Designing a minibinder against the GOLD domain of endoplasmic reticulum vesicle protein 25

The surface this binder covers is built mainly from beta strands, including those at the two ends of the target chain, and it combines exposed backbone with hydrophobic and charged side chains. It belongs to the GOLD domain of endoplasmic reticulum vesicle protein 25 from Candida glabrata. All structures and changes in binding described here are computed, not measured.

Target sequence: QMCIRDFVSEGELVVINIDTDGSLNDGNVLNLYVHDSNGNEYRRLKNFVGEQRIAFTAPATTSFDVCFENTLDSNRGNRNAKRAIELDIES

Starting binder, 68 residues: EIERETDIILGGNVESVQAIPSPTDPNRLRVIAVLAPPDPGDTSRSRLRIRQREVDGEVFSDYTFEKN

Computed backbone of the complex, before any changes:
Amino acid sequence: QMCIRDFVSEGELVVINIDTDGSLNDGNVLNLYVHDSNGNEYRRLKNFVGEQRIAFTAPATTSFDVCFENTLDSNRGNRNAKRAIELDIES
Amino acid sequence: EIERETDIILGGNVESVQAIPSPTDPNRLRVIAVLAPPDPGDTSRSRLRIRQREVDGEVFSDYTFEKN
């Protein structure tokens, strides 16, 4: 798992641009979660590949995490499989 | 003057990471990483910390790495 932790002021717009390699159903499952330190989840992407653009407006001044989780699909995963992730966080 | 601090928390399955702050915009951070499949026995964690400061229109960055 990899998480990017940053800080945001109430009312600010955060834009996250993502690009990944891979194909759906190739034995890897890449998930993304965005949440704050208070346990509020702002965004979720499950089992995605390729270009994604997500955004949220901060409801409060807080720290937040953008987390990526790469998991193997049970019994179908390739142990040499990897996900290359490029992301651009704008606030 | 602006100061920003970003942490990248790296589990054991992060094979590479590169953080690329903007030289002119302290509100923008680009991250490039490669994630392998998880090793269920690996609980290691590391932290890459990026601090950015803007002085007179230029953005200065420093990095610290801490392995747990």

The binder's first strand pairs through backbone hydrogen bonds with target C3 and R5, and its third strand with target R83, I85, L87 and I89. Binder I8, L10, V14, A33 and L35 gather around target M2, while salt bridges reach target D6, K82, E86 and D88. Each candidate is made from the current lead, initially this starting design, and edits always refer to the binder.

The first candidate carries R4K+D7E+I9V+N13V and is predicted to bind more weakly than the current lead. Binder K4 keeps the salt bridge to target D6 and adds a hydrogen bond to target S91, and positions 7 and 9 keep their backbone pairing. Valine at 13 rests against target Q1 but cannot make asparagine's side-chain hydrogen bond, and binder T6 lets go of target D6. These polar losses may explain the decline.

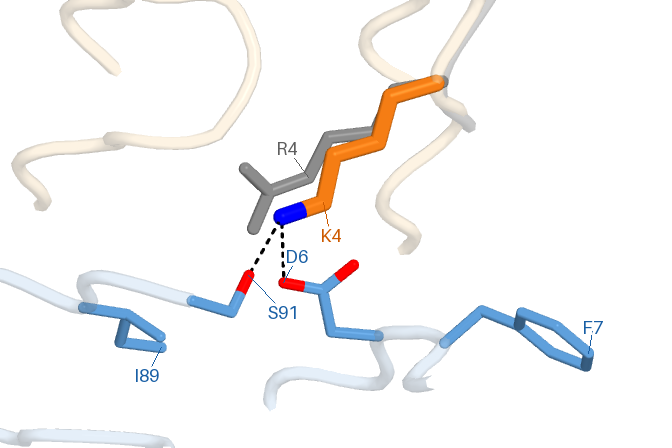
R4K near target D6 and S91, with the old side chain in gray, the new one in orange and target residues in blue. These views use one predicted model apiece and draw its polar contacts as dashes; the text follows the consensus of the predictions, so the two can differ.

Against the current lead, the V14I+N27M+R28H candidate roughly ties on predicted affinity. Isoleucine at 14 touches target M2 as valine does. Position 27 leaves target S91, and H28 stays against target E90 but lacks the salt bridge to target D88. This end of the interface appears to tolerate some loosening, although the edits are not kept.

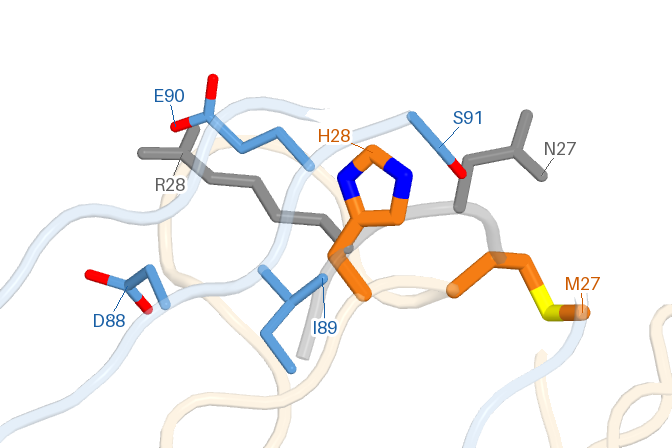
R28H and N27M beside target D88, I89, E90 and S91.

The predicted outcome of T6R+I8F+V31F+A33I is a large loss of binding. Binder R6 gains a salt bridge to target D6 and I33 reaches target L87, but F31 loses the side-chain contact with that leucine, and binder positions 8 and 10 both come away from target M2. Enlarging several hydrophobic residues together probably spoils a close fit.

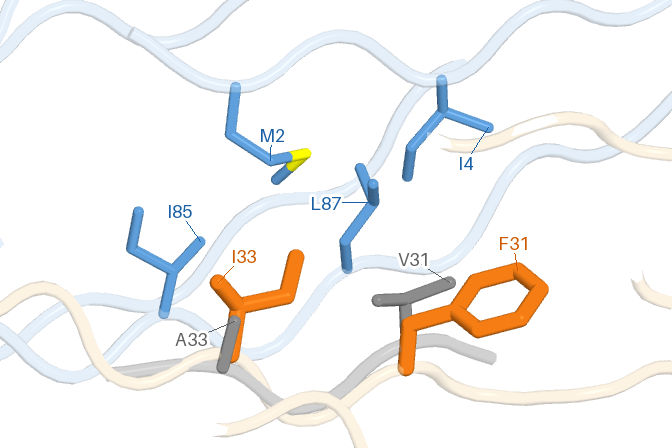
A33I and V31F with target M2, I4, I85 and L87.

The binder with I32V+G41S+R45T is expected to underperform the current lead by a wide margin. Valine at 32 settles against target E86, which isoleucine only grazes, and loop positions 41 and 45 have no lasting contact before or after. Elsewhere, binder R4 and T6 lose their hold on target D6. The contacts hardly explain so large a drop; replacing a loop glycine might disturb the binder's own fold.

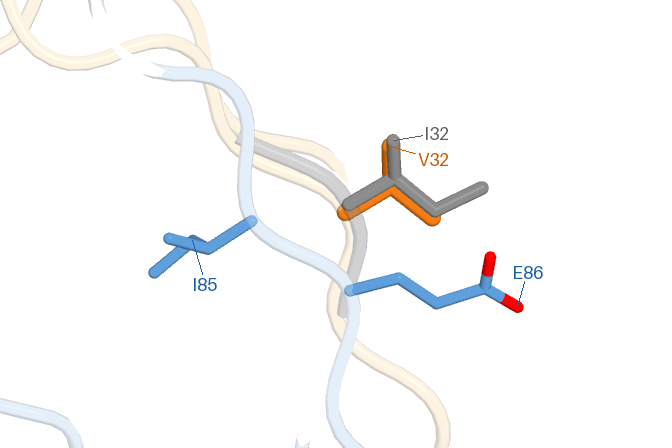
I32V next to target I85 and E86.

Owing to I9K+R30I+V31I, the modelled complex weakens greatly, and the binder can no longer be placed reliably. In the current lead, I9 pairs with target C3, R30 bridges to target E86, and V31 both pairs with and leans on target L87. The edits alter both pairing strands and remove a charge partner, but without dependable new contacts the cause remains open.

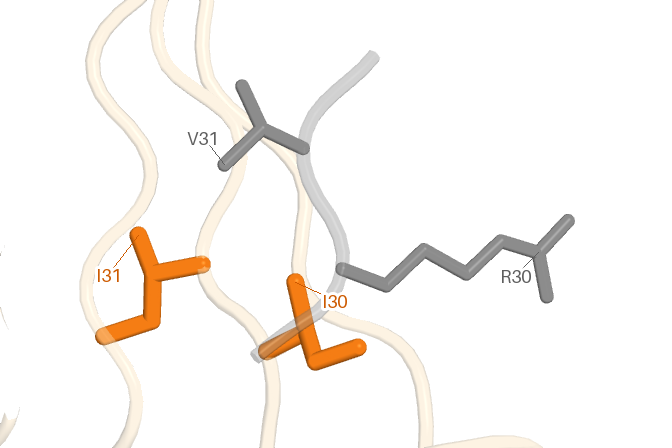
V31I and R30I, with the old binder laid onto the new pose and no target residue near enough to draw.

The next candidate, I9Y+E15D+A36V, is predicted to bind about as strongly as the current lead. Tyrosine at 9 keeps its backbone bond and adds contact with target R5. The shorter aspartate at 15 loses the salt bridge to target K82, while V36 now touches that lysine. Gains and losses may cancel, and the starting design stays in place.

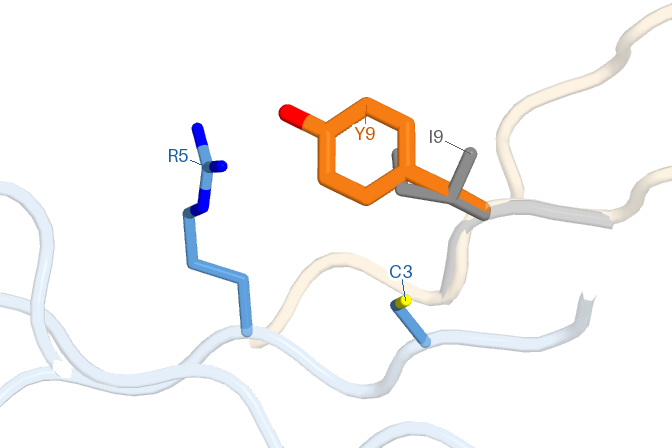
I9Y beside target C3 and R5.

Against the current lead, I8Y+L10S+R30A loses heavily on predicted affinity. Tyrosine at 8 still lies against target M2 and I4, but serine at 10 gives up most of leucine's contact with that methionine, and alanine at 30 cannot bridge to target E86. A more polar hydrophobic cluster and a missing charge pair are both plausible costs.

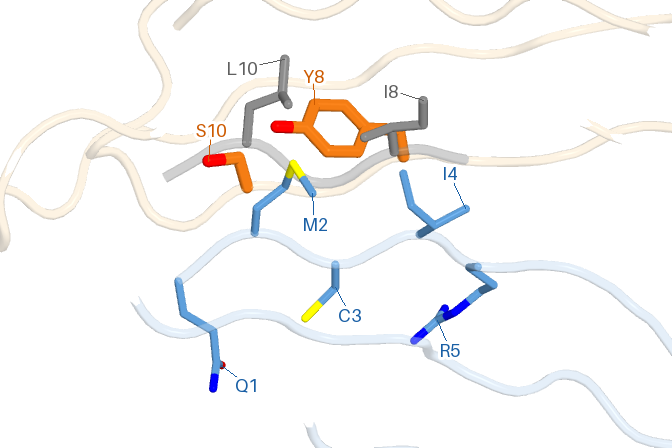
I8Y and L10S along target Q1 to R5.

The outcome of R4K+R30K+P38E is a predicted gain in binding. Both lysines preserve the arginines' salt bridges, to target D6 and E86, and K4 adds a hydrogen bond to target S91. Where proline at 38 simply rests on target T71, glutamate hydrogen bonds to the backbone of target Q1 and N70, touches target E69, and pairs its own backbone with target N70.

Proline lacks a backbone NH and restricts a loop's shape, so replacing it plausibly permits this pairing, though no edit is tested alone. The candidate becomes the current lead.

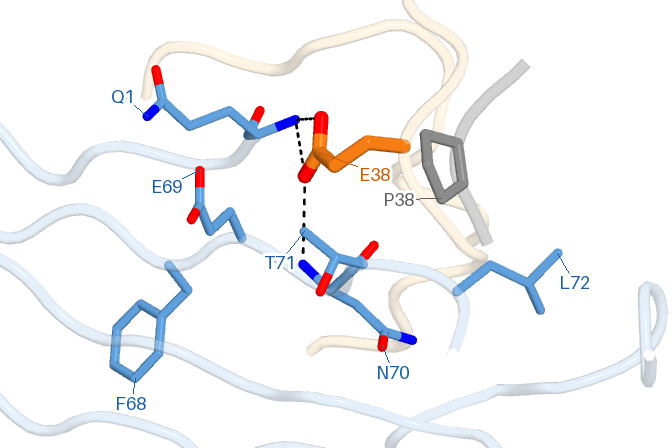
P38E among target Q1, E69, N70 and T71.

The binder with I2E+E15L+I32K+R45T roughly matches the current lead in computed binding. Leucine at 15 stays against target K82 without the salt bridge, and lysine at 32 makes fuller contact with target E86, though it forms no salt bridge there. Binder positions 2 and 45 remain off the interface. The exchange looks even and is not carried forward.

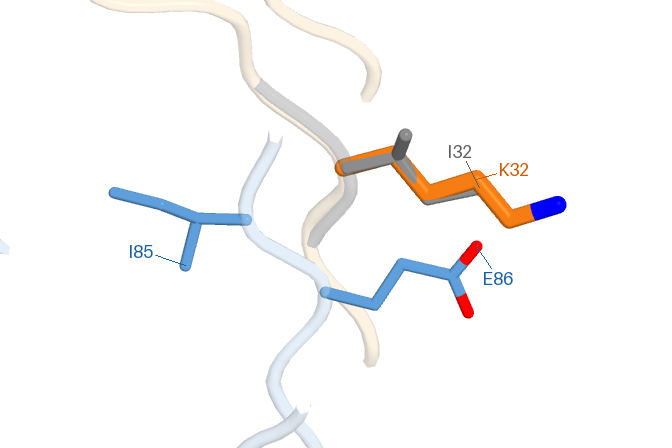
I32K next to target I85 and E86.

With T6Y+D7E+V34W, the modelled complex weakens slightly. Binder Y6 lies against target D6, and E7 adds a salt bridge to target R5. Tryptophan at 34 keeps valine's contact with target A84 but loses the one with target K82, and binder P37 leaves target A81. A poorer fit in this region may outweigh the new charge pair.

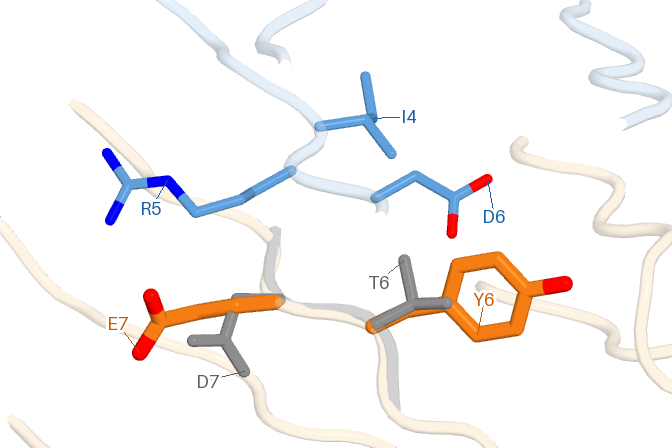
D7E and T6Y with target I4, R5 and D6.

A candidate carrying E5N+E15W+V34Y+P37L is predicted to bind about as well as the current lead. Leucine at 37 extends proline's contacts to target N70 and T71. However, W15 touches target K82 without a salt bridge, Y34 loses that lysine, and position 5 still only brushes target D6. The broader loop contact comes with no net benefit, so the edits are dropped.

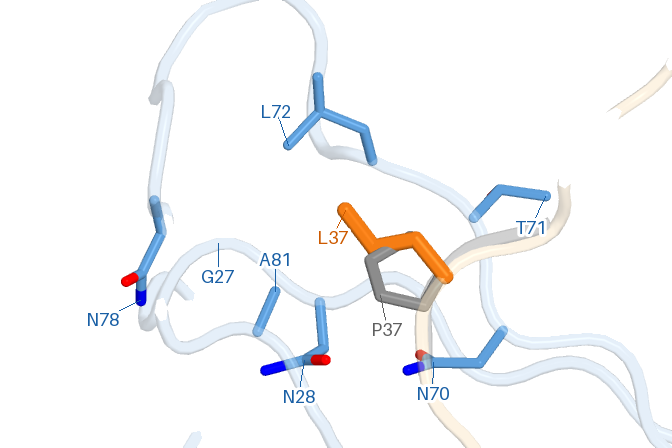
P37L near target N70, T71, L72 and A81.

Against the current lead, the D7W+V14L+K30H candidate loses on predicted affinity. Position 7 keeps its backbone bond, while histidine at 30 trades the salt bridge to target E86 for hydrogen bonds along that strand. Leucine at 14 still touches target M2, but binder L10 no longer does, and binder I8 leaves target I4. Either the lost charge or a rearranged cluster could be responsible.

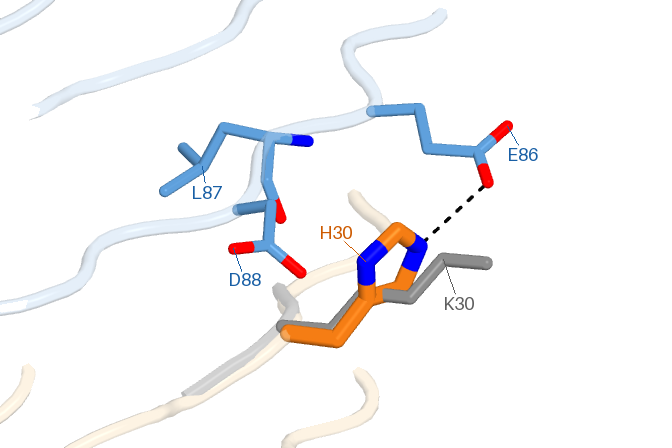
K30H beside target E86, L87 and D88.

The outcome of E15L+I20F+I32K+Y63L is a slight predicted gain in binding. Binder L15 and K32 lie against target K82 and E86 respectively, just as in the earlier tie that included them. Neither 20 nor 63 makes lasting contact with the target, so the difference between these candidates may arise within the binder. All four edits pass into the current lead.

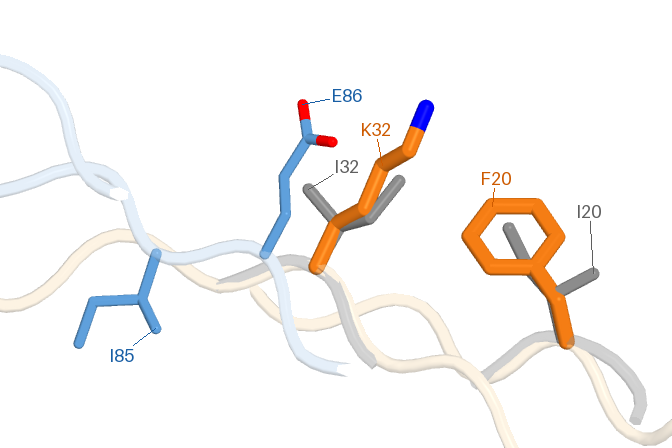
I32K and I20F, shown with target I85 and E86.

The binder with E1D+D25N+P26L is predicted to outbind the current lead. None of these loop positions has a stable target contact beforehand, and afterward only N25 skims target E90. Removing a negative charge near that glutamate could help, as could freeing the loop from proline, but direct contacts do not account for the gain. This candidate becomes the current lead.

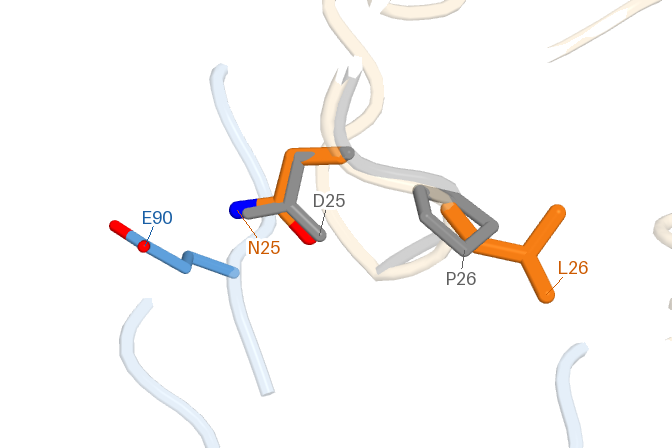
D25N and P26L, shown with target E90.

Owing to G12S+L35M+L63M, the modelled complex weakens sharply. Methionine at 35 retains leucine's contacts with target M2, F68 and I85 and even adds others, while positions 12 and 63 stay off the interface. Farther away, binder N27 loses its backbone bond to target S91 and binder R28 its salt bridge to target D88. The local contacts offer little explanation; a new shape at 35 or the loss of glycine at 12 may shift the whole binder.

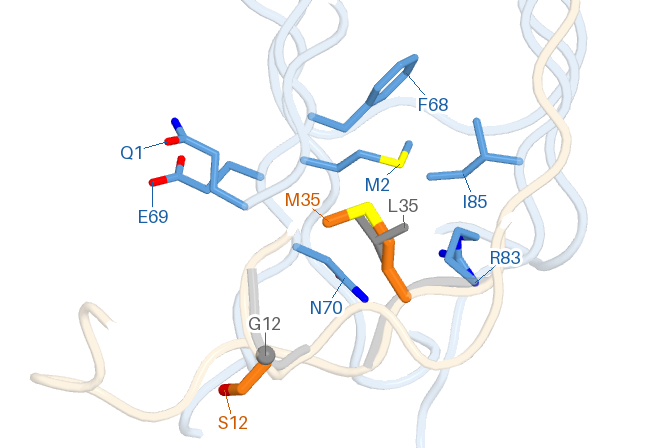
L35M and G12S with target Q1, M2, F68, N70 and I85.

The K4R+K30R+K32V+E38P candidate is expected to bind slightly more weakly than the current lead. Binder R4 keeps the bridge to target D6, R30 gains bridges to target E86 and D88, and V32 still touches target E86. Proline at 38, however, gives up the hydrogen bonds to target Q1 and N70. A decline despite added salt bridges supports, without proving, the value of binder E38.

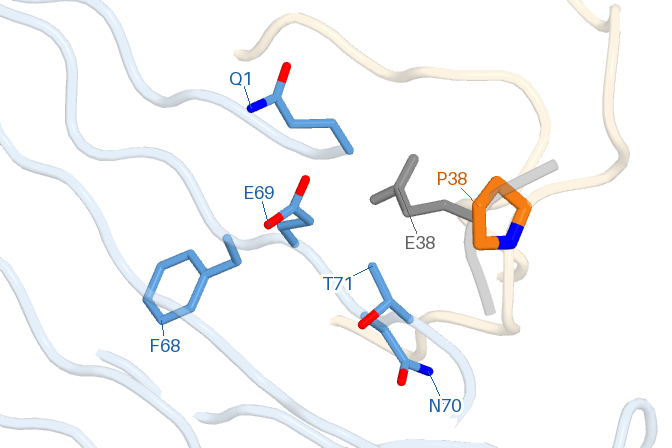
E38P near target Q1, E69, N70 and T71.

Against the current lead, V14W+V31Y+L35D loses by a wide margin on predicted affinity. Tyrosine at 31 keeps its contacts and reaches target I4, but W14 leaves target M2. Aspartate at 35 preserves the backbone bonds and hydrogen bonds to target Q1, yet abandons target M2, F68 and I85. Stripping this hydrophobic patch of cover and placing a charge beside it is probably costly.

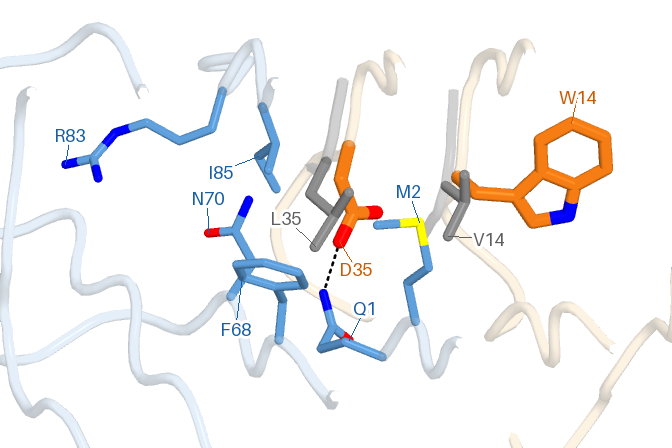
L35D and V14W with target Q1, M2, F68 and I85.

The best design overall therefore carries E1D+R4K+E15L+I20F+D25N+P26L+R30K+I32K+P38E+Y63L. It is predicted to bind far better than the start, and its interface is modelled with confidence.

Final sequence: DIEKETDIILGGNVLSVQAFPSPTNLNRLKVKAVLAPEDPGDTSRSRLRIRQREVDGEVFSDLTFEKN

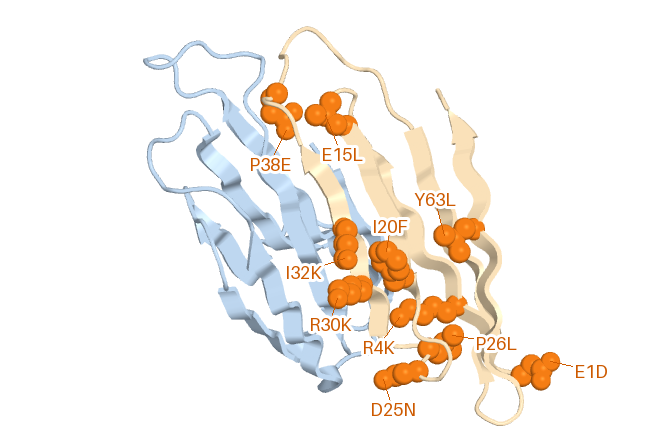
The whole final complex, with the target in pale blue, the binder in pale orange and side chains that differ from the start as orange spheres.

The predictions favor a binder that pairs with both terminal stretches of the target, through the backbone of binder positions 7, 9 and 11 and the odd positions from 27 to 35. They favor moderately sized aliphatic side chains over target M2, I4, F68, I85 and L87, supplied by binder I8, L10, V14, V31, A33 and L35. Isoleucine at 14 appears tolerated.

Around that core, the favored designs keep a positive residue at binder position 4 for target D6, basic residues at 28, 30 and 32 along the target's acidic last strand, and glutamate in place of proline at 38 to bond with target Q1 and N70. Binder position 15 accepts varied side chains, and a neutral residue at 25 may help.

Because edits always come in groups, these assignments are inferences. The most consistent warning is against aromatic, polar or charged replacements in the hydrophobic core, and both candidates that replace a loop glycine, at binder position 12 or 41, also fare much worse. In these predictions, extra contacts at the rim do not make up for a disturbed fit around target M2.